Designing an antibody Fv against the toxin CcdB

This site on CcdB, a toxin from Alphaproteobacteria, poses a mixed chemical problem. Arginines and aspartates sit close together in one stretch, while other stretches offer small hydrophobic side chains and exposed backbone. A binder has to supply polar partners for whatever it takes away from water and still fit the nonpolar parts.

Target sequence: MARFDVHRDRDGSLLLDVQTDSLPYLAIRLMVPLFAIEVAPHPLIATLNPVFQFAGGEVAMMTQYAGAVPQKVLGPVLGSLAAEACAIGRALDMLITGI

Starting Fv: VH: EVKLHQSGAELVNPGASVKISCKAPGYIEKNSVIEWVKQRPGHGLEWIGEIIILINLINYNEKFKDKATFTADTSSNTAYMQLSSLTSDDSAVYYCAKDMFDYWGQGTTVTVSS VL: DIELTQSPSSMYASLGERVTITCKASQDISNKLNWFQQKPGKSPKTLIYHADTLADGVPSRFSGSGSGQDYSLIISSLEFEDMGIYYCLQGYKLPLTFGGGTKLELK

Backbone model:
């Protein structure tokens, strides 16, 4: 399991792994839901809810819905958003610190 | 207790297409993932891909991206897989599955005539 | 793609015998391994998920173990109804991949 991996759970919900790779032994990972842009609540706050291309569509990072998920219940990795690390980092900083 | 029902066996000519249906008794939920699997004698099981029903997100195994097309009709609770440009290598039993393979369809045998 | 190598490819066993089937992944799959049983003319049936969790309705003589790359399915005391083909599947990342199968036959 790696930071920036996108998992789907058994229901098909997309979860972005935002936890540091320096803590691989924790049984819980911090995950952020990704909503298809078509079903995401609007308006999106640009820095807080960045939009990415993923799996042939657009997904919004719903940073304010971040939560802890046990590692053992995570579904398969579909891909990675590591290329978006800066935007993801800014979204998390906005949630936590307001900057 | 939940069983998936697939359409019946198909005997088809080379170069044709076939569309296999997969229906849950009662209801395919908005947040369902339907997996498709191929089984040939001597080749075991191969994952073809999946469809995430709510968002119509489709993940194909690269091996099958030019062969299979997934669709779904939530009003009839049915997922579909279309196989195109059939050859003898496509003769197999095809399964659908749900909830990370907790529920399997009964299989659909496709036979491509020589 | 993650390859799964099952061993043995086929075997014969006697009623009451302890049977072990192995599945080796080409990389660490973090216990995201499922086991399936398929009887002739039937669809596969889930036995074990997450390496060691018994699926509902599966007899307790079945168990799973392993971690990292190395996993095993164990039948503690073989019964006649256990004949068939056993497959492993990794659910760690796409594409999902199956092992080659193990055919279990009665002596």
């Amino acid at each position: 399991m790696a930071r920036f991996d996108v998992h789907r759970d058994r229901d098909g919900s997309l979860l972005l792994d935002v936890q540091t790779d320096s803590l691989p032994y924790l049984a819980i990972r911090l995950m952020v839901p990704l909503f298809a842009i078509e079903v995401a609540p609007h308006p999106l706050i640009a820095t807080l809810n960045p939009v990415f291309q993923f799996a042939g569509g657009e997904v919004a990072m719903m940073t304010q819905y971040a939560g802890a998920v046990p590692q053992k219940v995570l579904g398969p990795v579909l891909g990675s958003l590591a290329a978006e690390a800066c935007a993801i980092g800014r979204a998390l900083d906005m949630l936590i610190t307001g900057i | 207790e939940v069983k998936l029902h697939q359409s019946g066996a198909e005997l088809v000519n080379p170069g044709a297409s076939v569309k296999i249906s997969c229906k849950a008794p009662g209801y395919i939920e908005k947040n369902s993932v339907i997996e498709w699997v191929k089984q040939r004698p001597g080749h075991g099981l191969e994952w073809i891909g999946e469809i995430i029903i709510l968002i119509n997100l489709i993940n194909y195994n690269e091996k099958f991206k030019d062969k299979a097309t997934f669709t779904a009709d939530t009003s009839s609770n049915t997922a579909y897989m279309q196989l195109s440009s059939l050859t003898s290598d496509d003769s197999a039993v095809y399964y659908c599955a749900k909830d990370m393979f907790d529920y399997w369809g009964q299989g659909t045998t496709v036979t491509v005539s020589s | 793609d993650i390859e799964l190598t099952q061993s043995p490819s086929s075997m014969y066993a006697s009623l009451g015998e302890r049977v072990t089937i192995t599945c080796k992944a080409s990389q660490d799959i973090s216990n995201k391994l499922n086991w399936f049983q398929q009887k002739p003319g039937k669809s596969p049936k889930t036995l074990i998920y997450h390496a060691d969790t018994l699926a509902d309705g599966v007899p307790s003589r079945f168990s799973g173990s392993g971690s990292g790359q190395d996993y095993s399915l164990i039948i503690s005391s073989l019964e006649f109804e256990d004949m068939g083909i056993y497959y492993c599947l990794q659910g760690y990342k796409l594409p999902l991949t199956f092992g080659g199968g193990t055919k279990l036959e009665l002596k």

The structures and outcomes here are all computed, so every statement about binding is a prediction. Residues are numbered sequentially along each chain, not by an antibody numbering scheme. Each trial modifies the reference, the best design so far, and is judged against it.

1. With threonine in place of heavy-chain Ile55 and isoleucine in place of light-chain Leu94, the predicted effect is positive. The smaller, more polar threonine still rests on the target's Ala36 from CDR-H2. In CDR-L3, isoleucine keeps the backbone hydrogen bond with the target's Val77 and the contact with Leu78, but lets go of Pro76. No contact is gained, so the reason for the improvement is unclear. Both substitutions enter the reference.

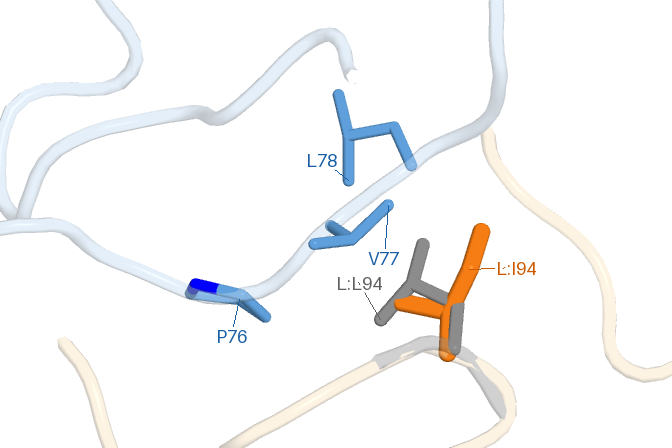
Isoleucine in place of light-chain Leu94 beside the target's Pro76, Val77 and Leu78, with the old side chain gray, the new one orange and target residues blue. Here and below, any dashes link polar atoms that lie close in one sampled model; only those that persist from model to model count as bonds in the text.

2. Glycine goes in place of both heavy-chain Glu35 and Ile52, and the predicted effect is neutral. Glu35 had formed a salt bridge with the target's Arg8, and Ile52 had lain against Arg8 and Gly12; the glycines make no lasting contact. A new backbone hydrogen bond between heavy-chain Ile58 and the target's Ala55 may compensate, and heavy-chain Glu50 remains to pair with Arg8. The reference stays.

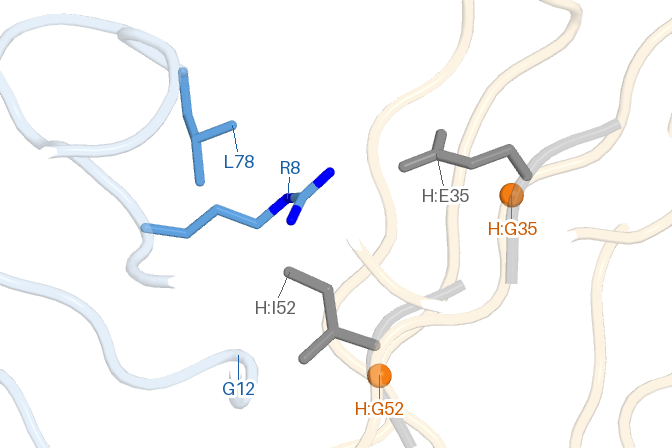
Glycines in place of heavy-chain Ile52 and Glu35, with the target's Arg8, Gly12 and Leu78.

3. For arginine in place of heavy-chain Leu54 and aspartate in place of light-chain Gly91, the predicted effect is positive. The leucine had no steady partner, whereas the long, polar arginine hydrogen bonds to the target's Ser13. The aspartate only grazes the target's Gly75 and Pro76, as glycine did. The new bond is a plausible cause, though the trial cannot separate the substitutions. Both are carried forward.

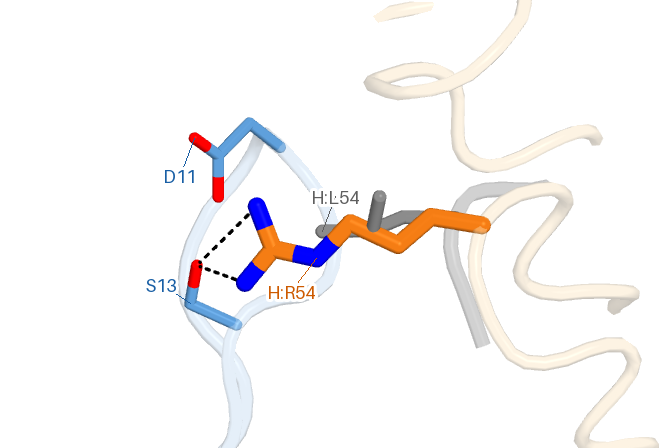
Arginine in place of heavy-chain Leu54, with the target's Asp11 and Ser13.

4. This trial puts threonine in place of heavy-chain Leu57, serine in place of Asp99 and histidine in place of Asp102, plus alanine in place of light-chain Ile94. The predicted effect is strongly negative. In CDR-H3, the backbone hydrogen bond from position 99 to the target's Arg10 disappears, as does the Asp102 salt bridge to it. Threonine loses the leucine's hold on the target's Leu14 and Ala55, and alanine no longer reaches Leu78. Giving up charge pairing and hydrophobic contact together probably explains the size of the drop.

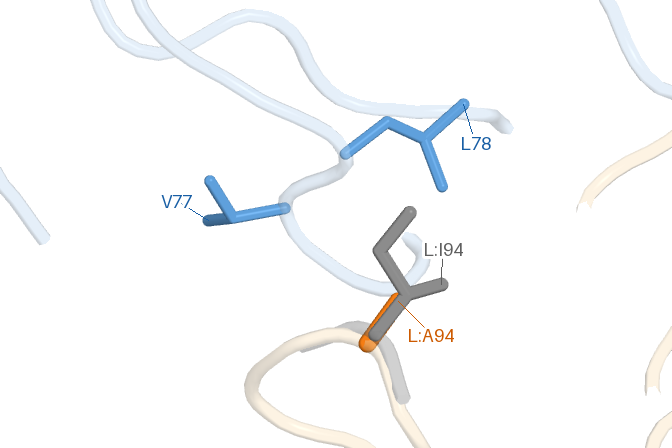
Alanine in place of light-chain Ile94, with the target's Val77 and Leu78.

5. The heavy chain takes methionine in place of Asn31, tryptophan in place of Val33, glutamine in place of Glu50 and tyrosine in place of Met100, and the predicted effect is negative. Tryptophan spreads from the target's Arg8 onto Gly12, Leu14 and Leu78, while tyrosine leaves Arg10 for Arg8 and Pro76. Uncharged glutamine cannot keep the salt bridge to Arg8, and heavy-chain Ile52 and Arg54 lose their contacts. The added aromatic surface apparently fails to repay these losses.

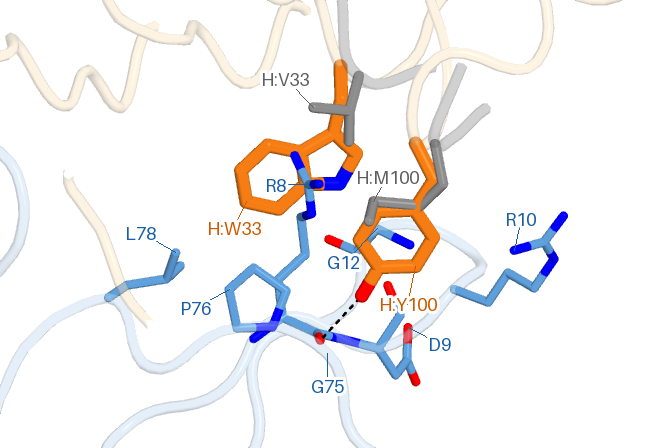
Tryptophan in place of heavy-chain Val33 and tyrosine in place of Met100, with target residues including Arg8, Arg10, Pro76 and Leu78.

6. Glycine in place of heavy-chain Val33, together with histidine in place of heavy-chain Leu57, has a negative predicted effect. Valine had rested against the target's Arg8; glycine merely brushes Arg10. Histidine abandons the target's Leu14 and Ala55 and hardly reaches Leu78. Both positions lose nonpolar contact, and either could be responsible.

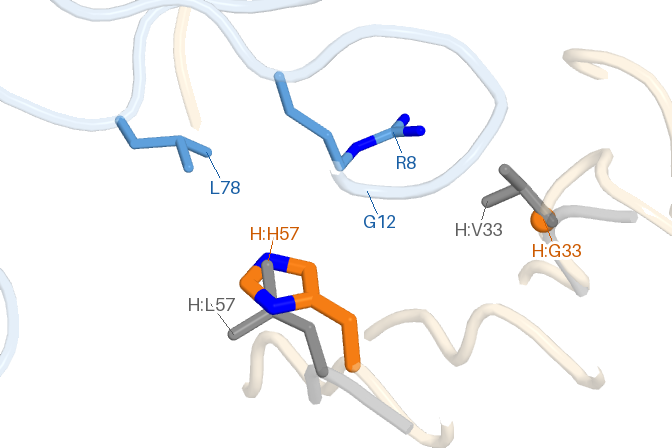
Histidine in place of heavy-chain Leu57 and glycine in place of Val33 near the target's Arg8, Gly12 and Leu78, with the old binder laid onto the new pose.

7. With histidine in place of heavy-chain Val33 and asparagine in place of light-chain Asp91, the predicted effect is strongly negative. Histidine keeps contact with the target's Arg8, adds a hydrogen bond to it and reaches Gly12. Asparagine skims the target's Gly75 and Pro76 just as aspartate did. These contacts do not explain the drop, although a poorly fitting ring or the lost negative charge might.

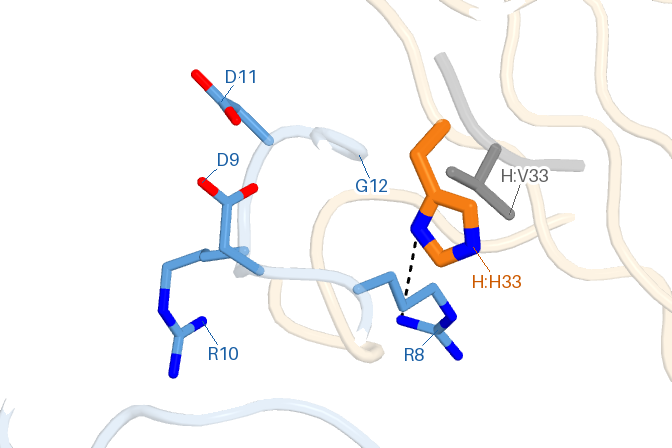
Histidine in place of heavy-chain Val33, with the target's Arg8 through Gly12.

8. Proline in place of heavy-chain Lys30 and lysine in place of Arg54 come with glycine in place of light-chain Asp91 and serine in place of Tyr92. The predicted effect is negative. Heavy-chain position 30 stays out of contact, and the new lysine preserves the hydrogen bond to the target's Ser13. Serine keeps the backbone pairing with the target's Val77 but loses tyrosine's bond to the Met1 backbone, and light-chain His50 comes off the target's Lys72. The visible losses are thus on the light chain, though no single substitution can be blamed.

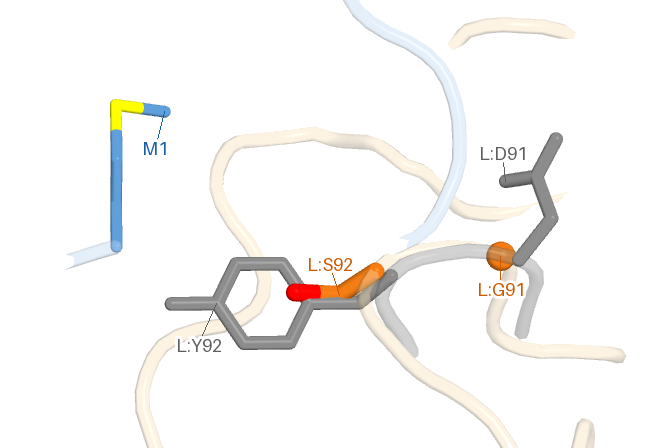
Serine in place of light-chain Tyr92 and glycine in place of Asp91, with the target's Met1.

9. For arginine in place of heavy-chain Ser32 and phenylalanine in place of heavy-chain Leu57, the predicted effect is neutral. Arginine turns a glancing contact with the target's Asp11 into a salt bridge. Phenylalanine stays on the target's Ala55 and trades Leu14 for Phe54, but heavy-chain Arg54 loses its bond to Ser13. Gains and losses seem to cancel, and neither substitution is kept.

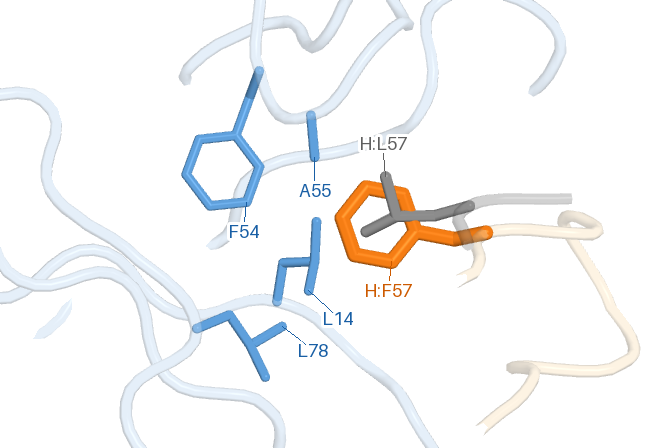
Phenylalanine in place of heavy-chain Leu57, with the target's Leu14, Phe54, Ala55 and Leu78.

10. The heavy chain receives threonine in place of Ile28, lysine in place of Glu29, threonine in place of Ile58 and proline in place of Met100. Here the predicted effect is positive. Positions 28 and 29 remain away from the target. Thr58 gains a backbone hydrogen bond with the target's Ala55, and proline inherits methionine's contact with Arg10, perhaps stiffening CDR-H3. Heavy-chain Leu57 shifts from the target's Leu14 to Gly57, heavy-chain Asn59 meets Leu78, and light-chain His50 bonds to the Lys72 backbone. The improvement comes despite losing the bond to the target's Ser13, suggesting better seating overall. All these substitutions join the reference.

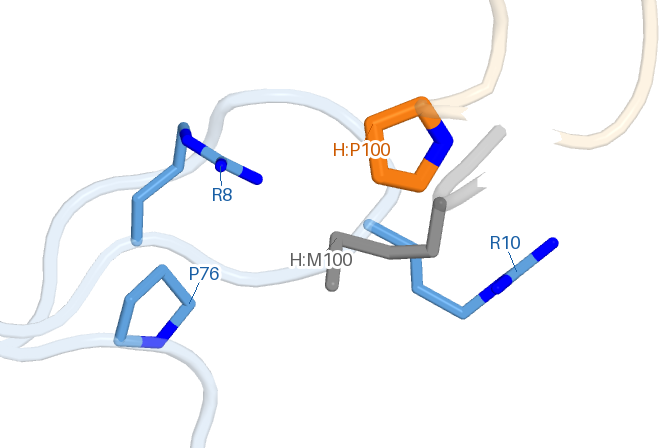
Proline in place of heavy-chain Met100, with the target's Arg8, Arg10 and Pro76.

11. Asparagine in place of heavy-chain Asp99 and phenylalanine in place of light-chain Tyr92 give a neutral predicted effect. Position 99 had used its backbone to bond with the target's Arg10; asparagine now bonds to that arginine's backbone. Phenylalanine, lacking a hydroxyl, drops the bond to the target's Met1 but retains the Val77 pairing. Neither the Asp99 charge nor the hydroxyl looks essential, and the reference is unchanged.

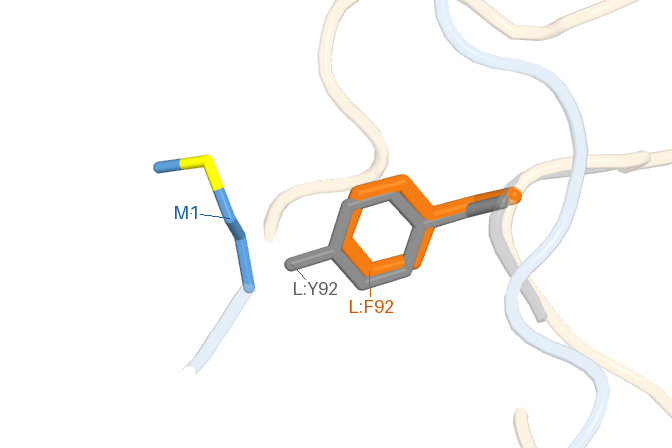
Phenylalanine in place of light-chain Tyr92, with the target's Met1.

12. With glycine in place of heavy-chain Asp99 and proline in place of light-chain Tyr92, the predicted effect is negative. The backbone bonds to the target's Arg10 and Val77 survive. The Met1 bond goes, as does the contact of light-chain Leu96 with the target's Pro76, but both also went in trial 11. The difference may lie in light-chain His50 no longer resting on the target's Lys72, the missing aromatic ring, or altered loop flexibility.

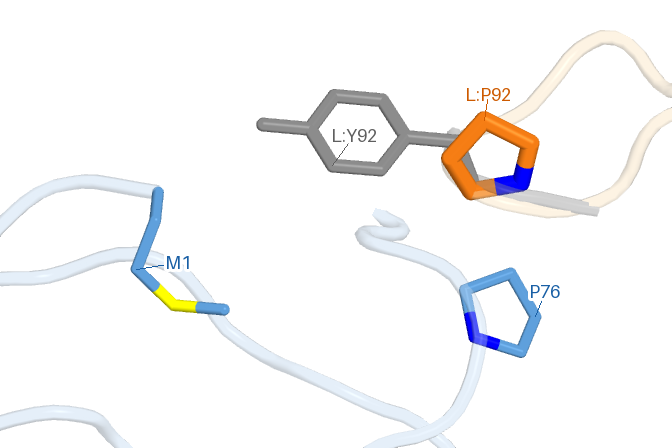
Proline in place of light-chain Tyr92, with the target's Met1 and Pro76.

13. The predicted effect of tyrosine in place of heavy-chain Leu57 and glutamine in place of heavy-chain Pro100 is negative. Glutamine still lies against the target's Arg10, and tyrosine keeps Ala55 but loses Gly57. Nearby, heavy-chain Thr55, Thr58 and Asn59 part from the target's Ala36, Ala55 and Leu78, respectively. The larger, hydroxyl-bearing ring may unseat CDR-H2, and a new bond from light-chain Thr53 to the target's Lys72 does not make up for the losses.

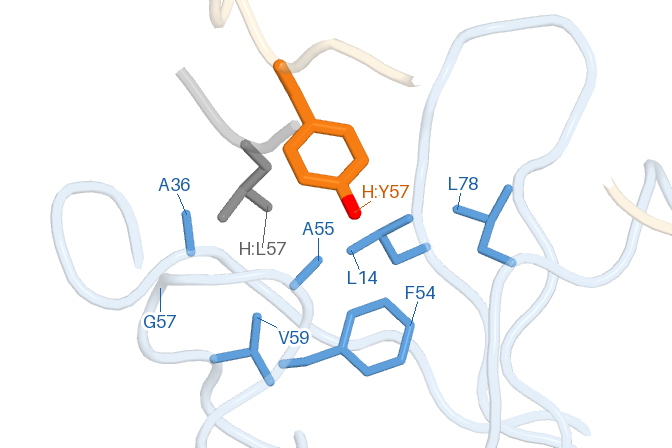
Tyrosine in place of heavy-chain Leu57, with target residues including Ala36, Ala55, Gly57 and Leu78.

14. Proline in place of heavy-chain Leu57 is paired with phenylalanine in place of light-chain Tyr92, and the predicted effect is negative. Phenylalanine again loses the bond to the target's Met1. Proline gives up the target's Ala55 and Gly57, while the heavy chain also loses its Ala36 contact, its Ala55 backbone bond and its packing on Arg10. Since phenylalanine was tolerated in trial 11, proline is the likelier cause.

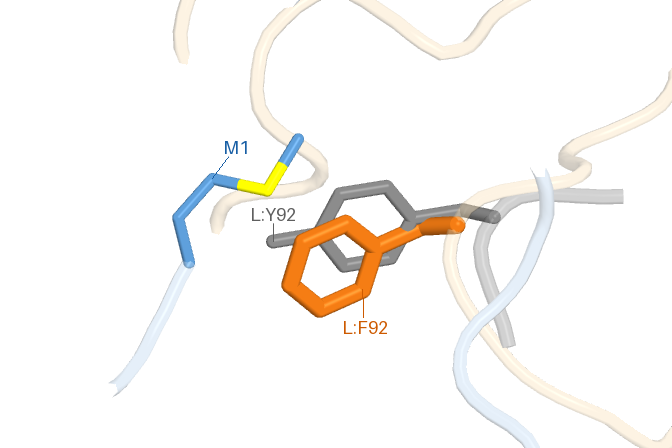
Phenylalanine in place of light-chain Tyr92, shown with the target's Met1.

15. This trial has asparagine in place of heavy-chain Ile52, methionine in place of heavy-chain Thr58, and glutamate in place of both light-chain Lys32 and Tyr92. Its predicted effect is negative. In CDR-L1, lysine had donated hydrogen bonds to the backbone of the target's Gln71, Lys72 and Leu74. Glutamate cannot do this and would be repelled by carbonyl oxygens, a likely source of the penalty. The target's Met1 also loses its bond, and asparagine scarcely reaches Gly12, while methionine preserves the Ala55 backbone bond.

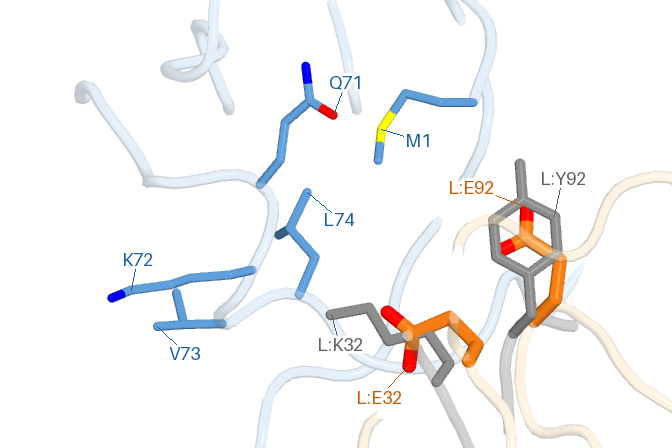
Glutamates in place of light-chain Tyr92 and Lys32, with the target's Met1 and Gln71 through Leu74.

16. With alanine in place of heavy-chain Glu50 and serine in place of heavy-chain Leu57, the predicted effect is negative. Alanine forfeits the salt bridge to the target's Arg8, and a new hydrogen bond from heavy-chain Asn59 is probably a poor replacement. Small, polar serine loses the target's Ala55 and Gly57, and the neighbouring Ala36 contact and Ala55 backbone bond go too.

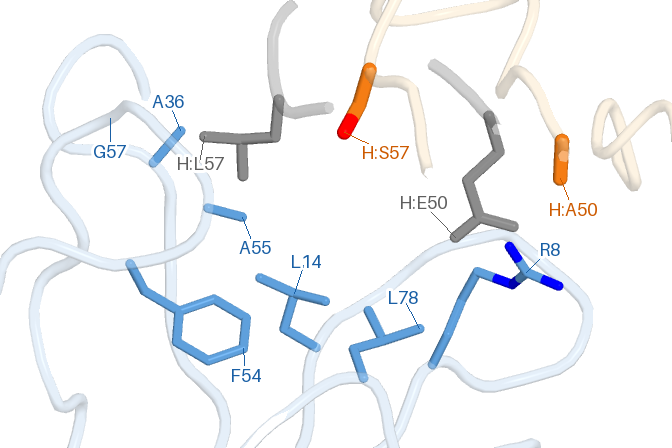
Serine in place of heavy-chain Leu57 and alanine in place of Glu50, with target residues including Arg8, Ala36, Ala55 and Gly57.

17. Glycine in place of heavy-chain Ser32 and isoleucine in place of Val33 accompany isoleucine in place of light-chain Tyr92 and tyrosine in place of Ile94. The predicted effect is strongly negative. Heavy-chain Ile33 extends beyond the target's Arg8 to Arg10, Asp11 and Gly12, while light-chain Tyr94 bonds to Arg8 and covers Pro76 and Leu78. However, light-chain position 94 loses its backbone bond with the target's Val77, and the backbone bonds to Ala55 and Met1 also disappear. The extra bulk plausibly pushes these partners out of register.

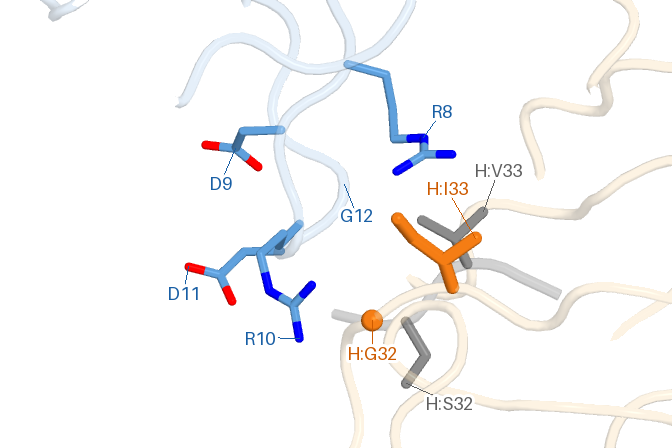
Isoleucine in place of heavy-chain Val33 and glycine in place of Ser32, with the target's Arg8 through Gly12.

The best design is the reference from trial 10, which is predicted to be far better than the start and has a confidently modelled interface. It carries heavy-chain Thr28, Lys29, Arg54, Thr55, Thr58 and Pro100, and light-chain Asp91 and Ile94.

Final Fv: VH: EVKLHQSGAELVNPGASVKISCKAPGYTKKNSVIEWVKQRPGHGLEWIGEIIIRTNLTNYNEKFKDKATFTADTSSNTAYMQLSSLTSDDSAVYYCAKDPFDYWGQGTTVTVSS VL: DIELTQSPSSMYASLGERVTITCKASQDISNKLNWFQQKPGKSPKTLIYHADTLADGVPSRFSGSGSGQDYSLIISSLEFEDMGIYYCLQDYKIPLTFGGGTKLELK

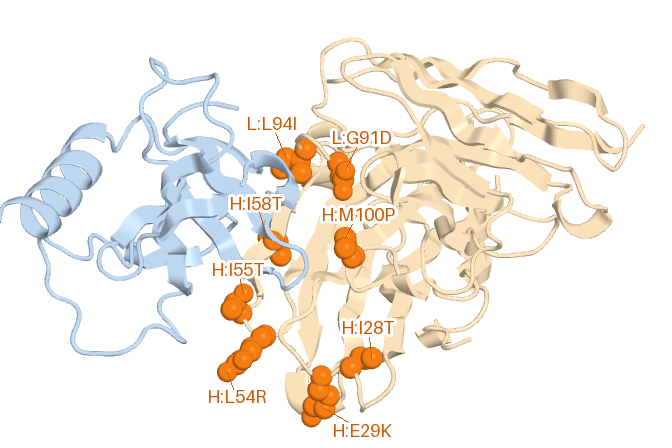
The final complex, with the target pale blue, the binder pale orange and side chains that differ from the start as orange spheres.

So what does this target want? The predictions favor carboxylates facing its arginines: heavy-chain Glu50 at Arg8 and Asp102 at Arg10. Heavy-chain Glu35 also pairs with Arg8 but appears more dispensable. Beside the arginines, they favor compact nonpolar residues, heavy-chain Val33 and Pro100. Every trial that replaces Val33 fares worse, though always alongside other substitutions.

Near the target's Ala55, the predictions favor a sizeable hydrophobe at heavy-chain position 57, leucine or possibly phenylalanine, with the backbone of position 58 hydrogen bonded next to it. On the light chain, they favor Lys32 as a donor to the target's backbone around Gln71 to Leu74, an aromatic residue at position 92 and isoleucine at 94, with the backbone at those last positions paired to the target's Val77.

The predictions disfavor removing the Glu50 or Asp102 charge, reversing the Lys32 charge, putting a polar residue or proline at heavy-chain position 57, and adding bulk that gains contacts at the expense of salt bridges or backbone hydrogen bonds.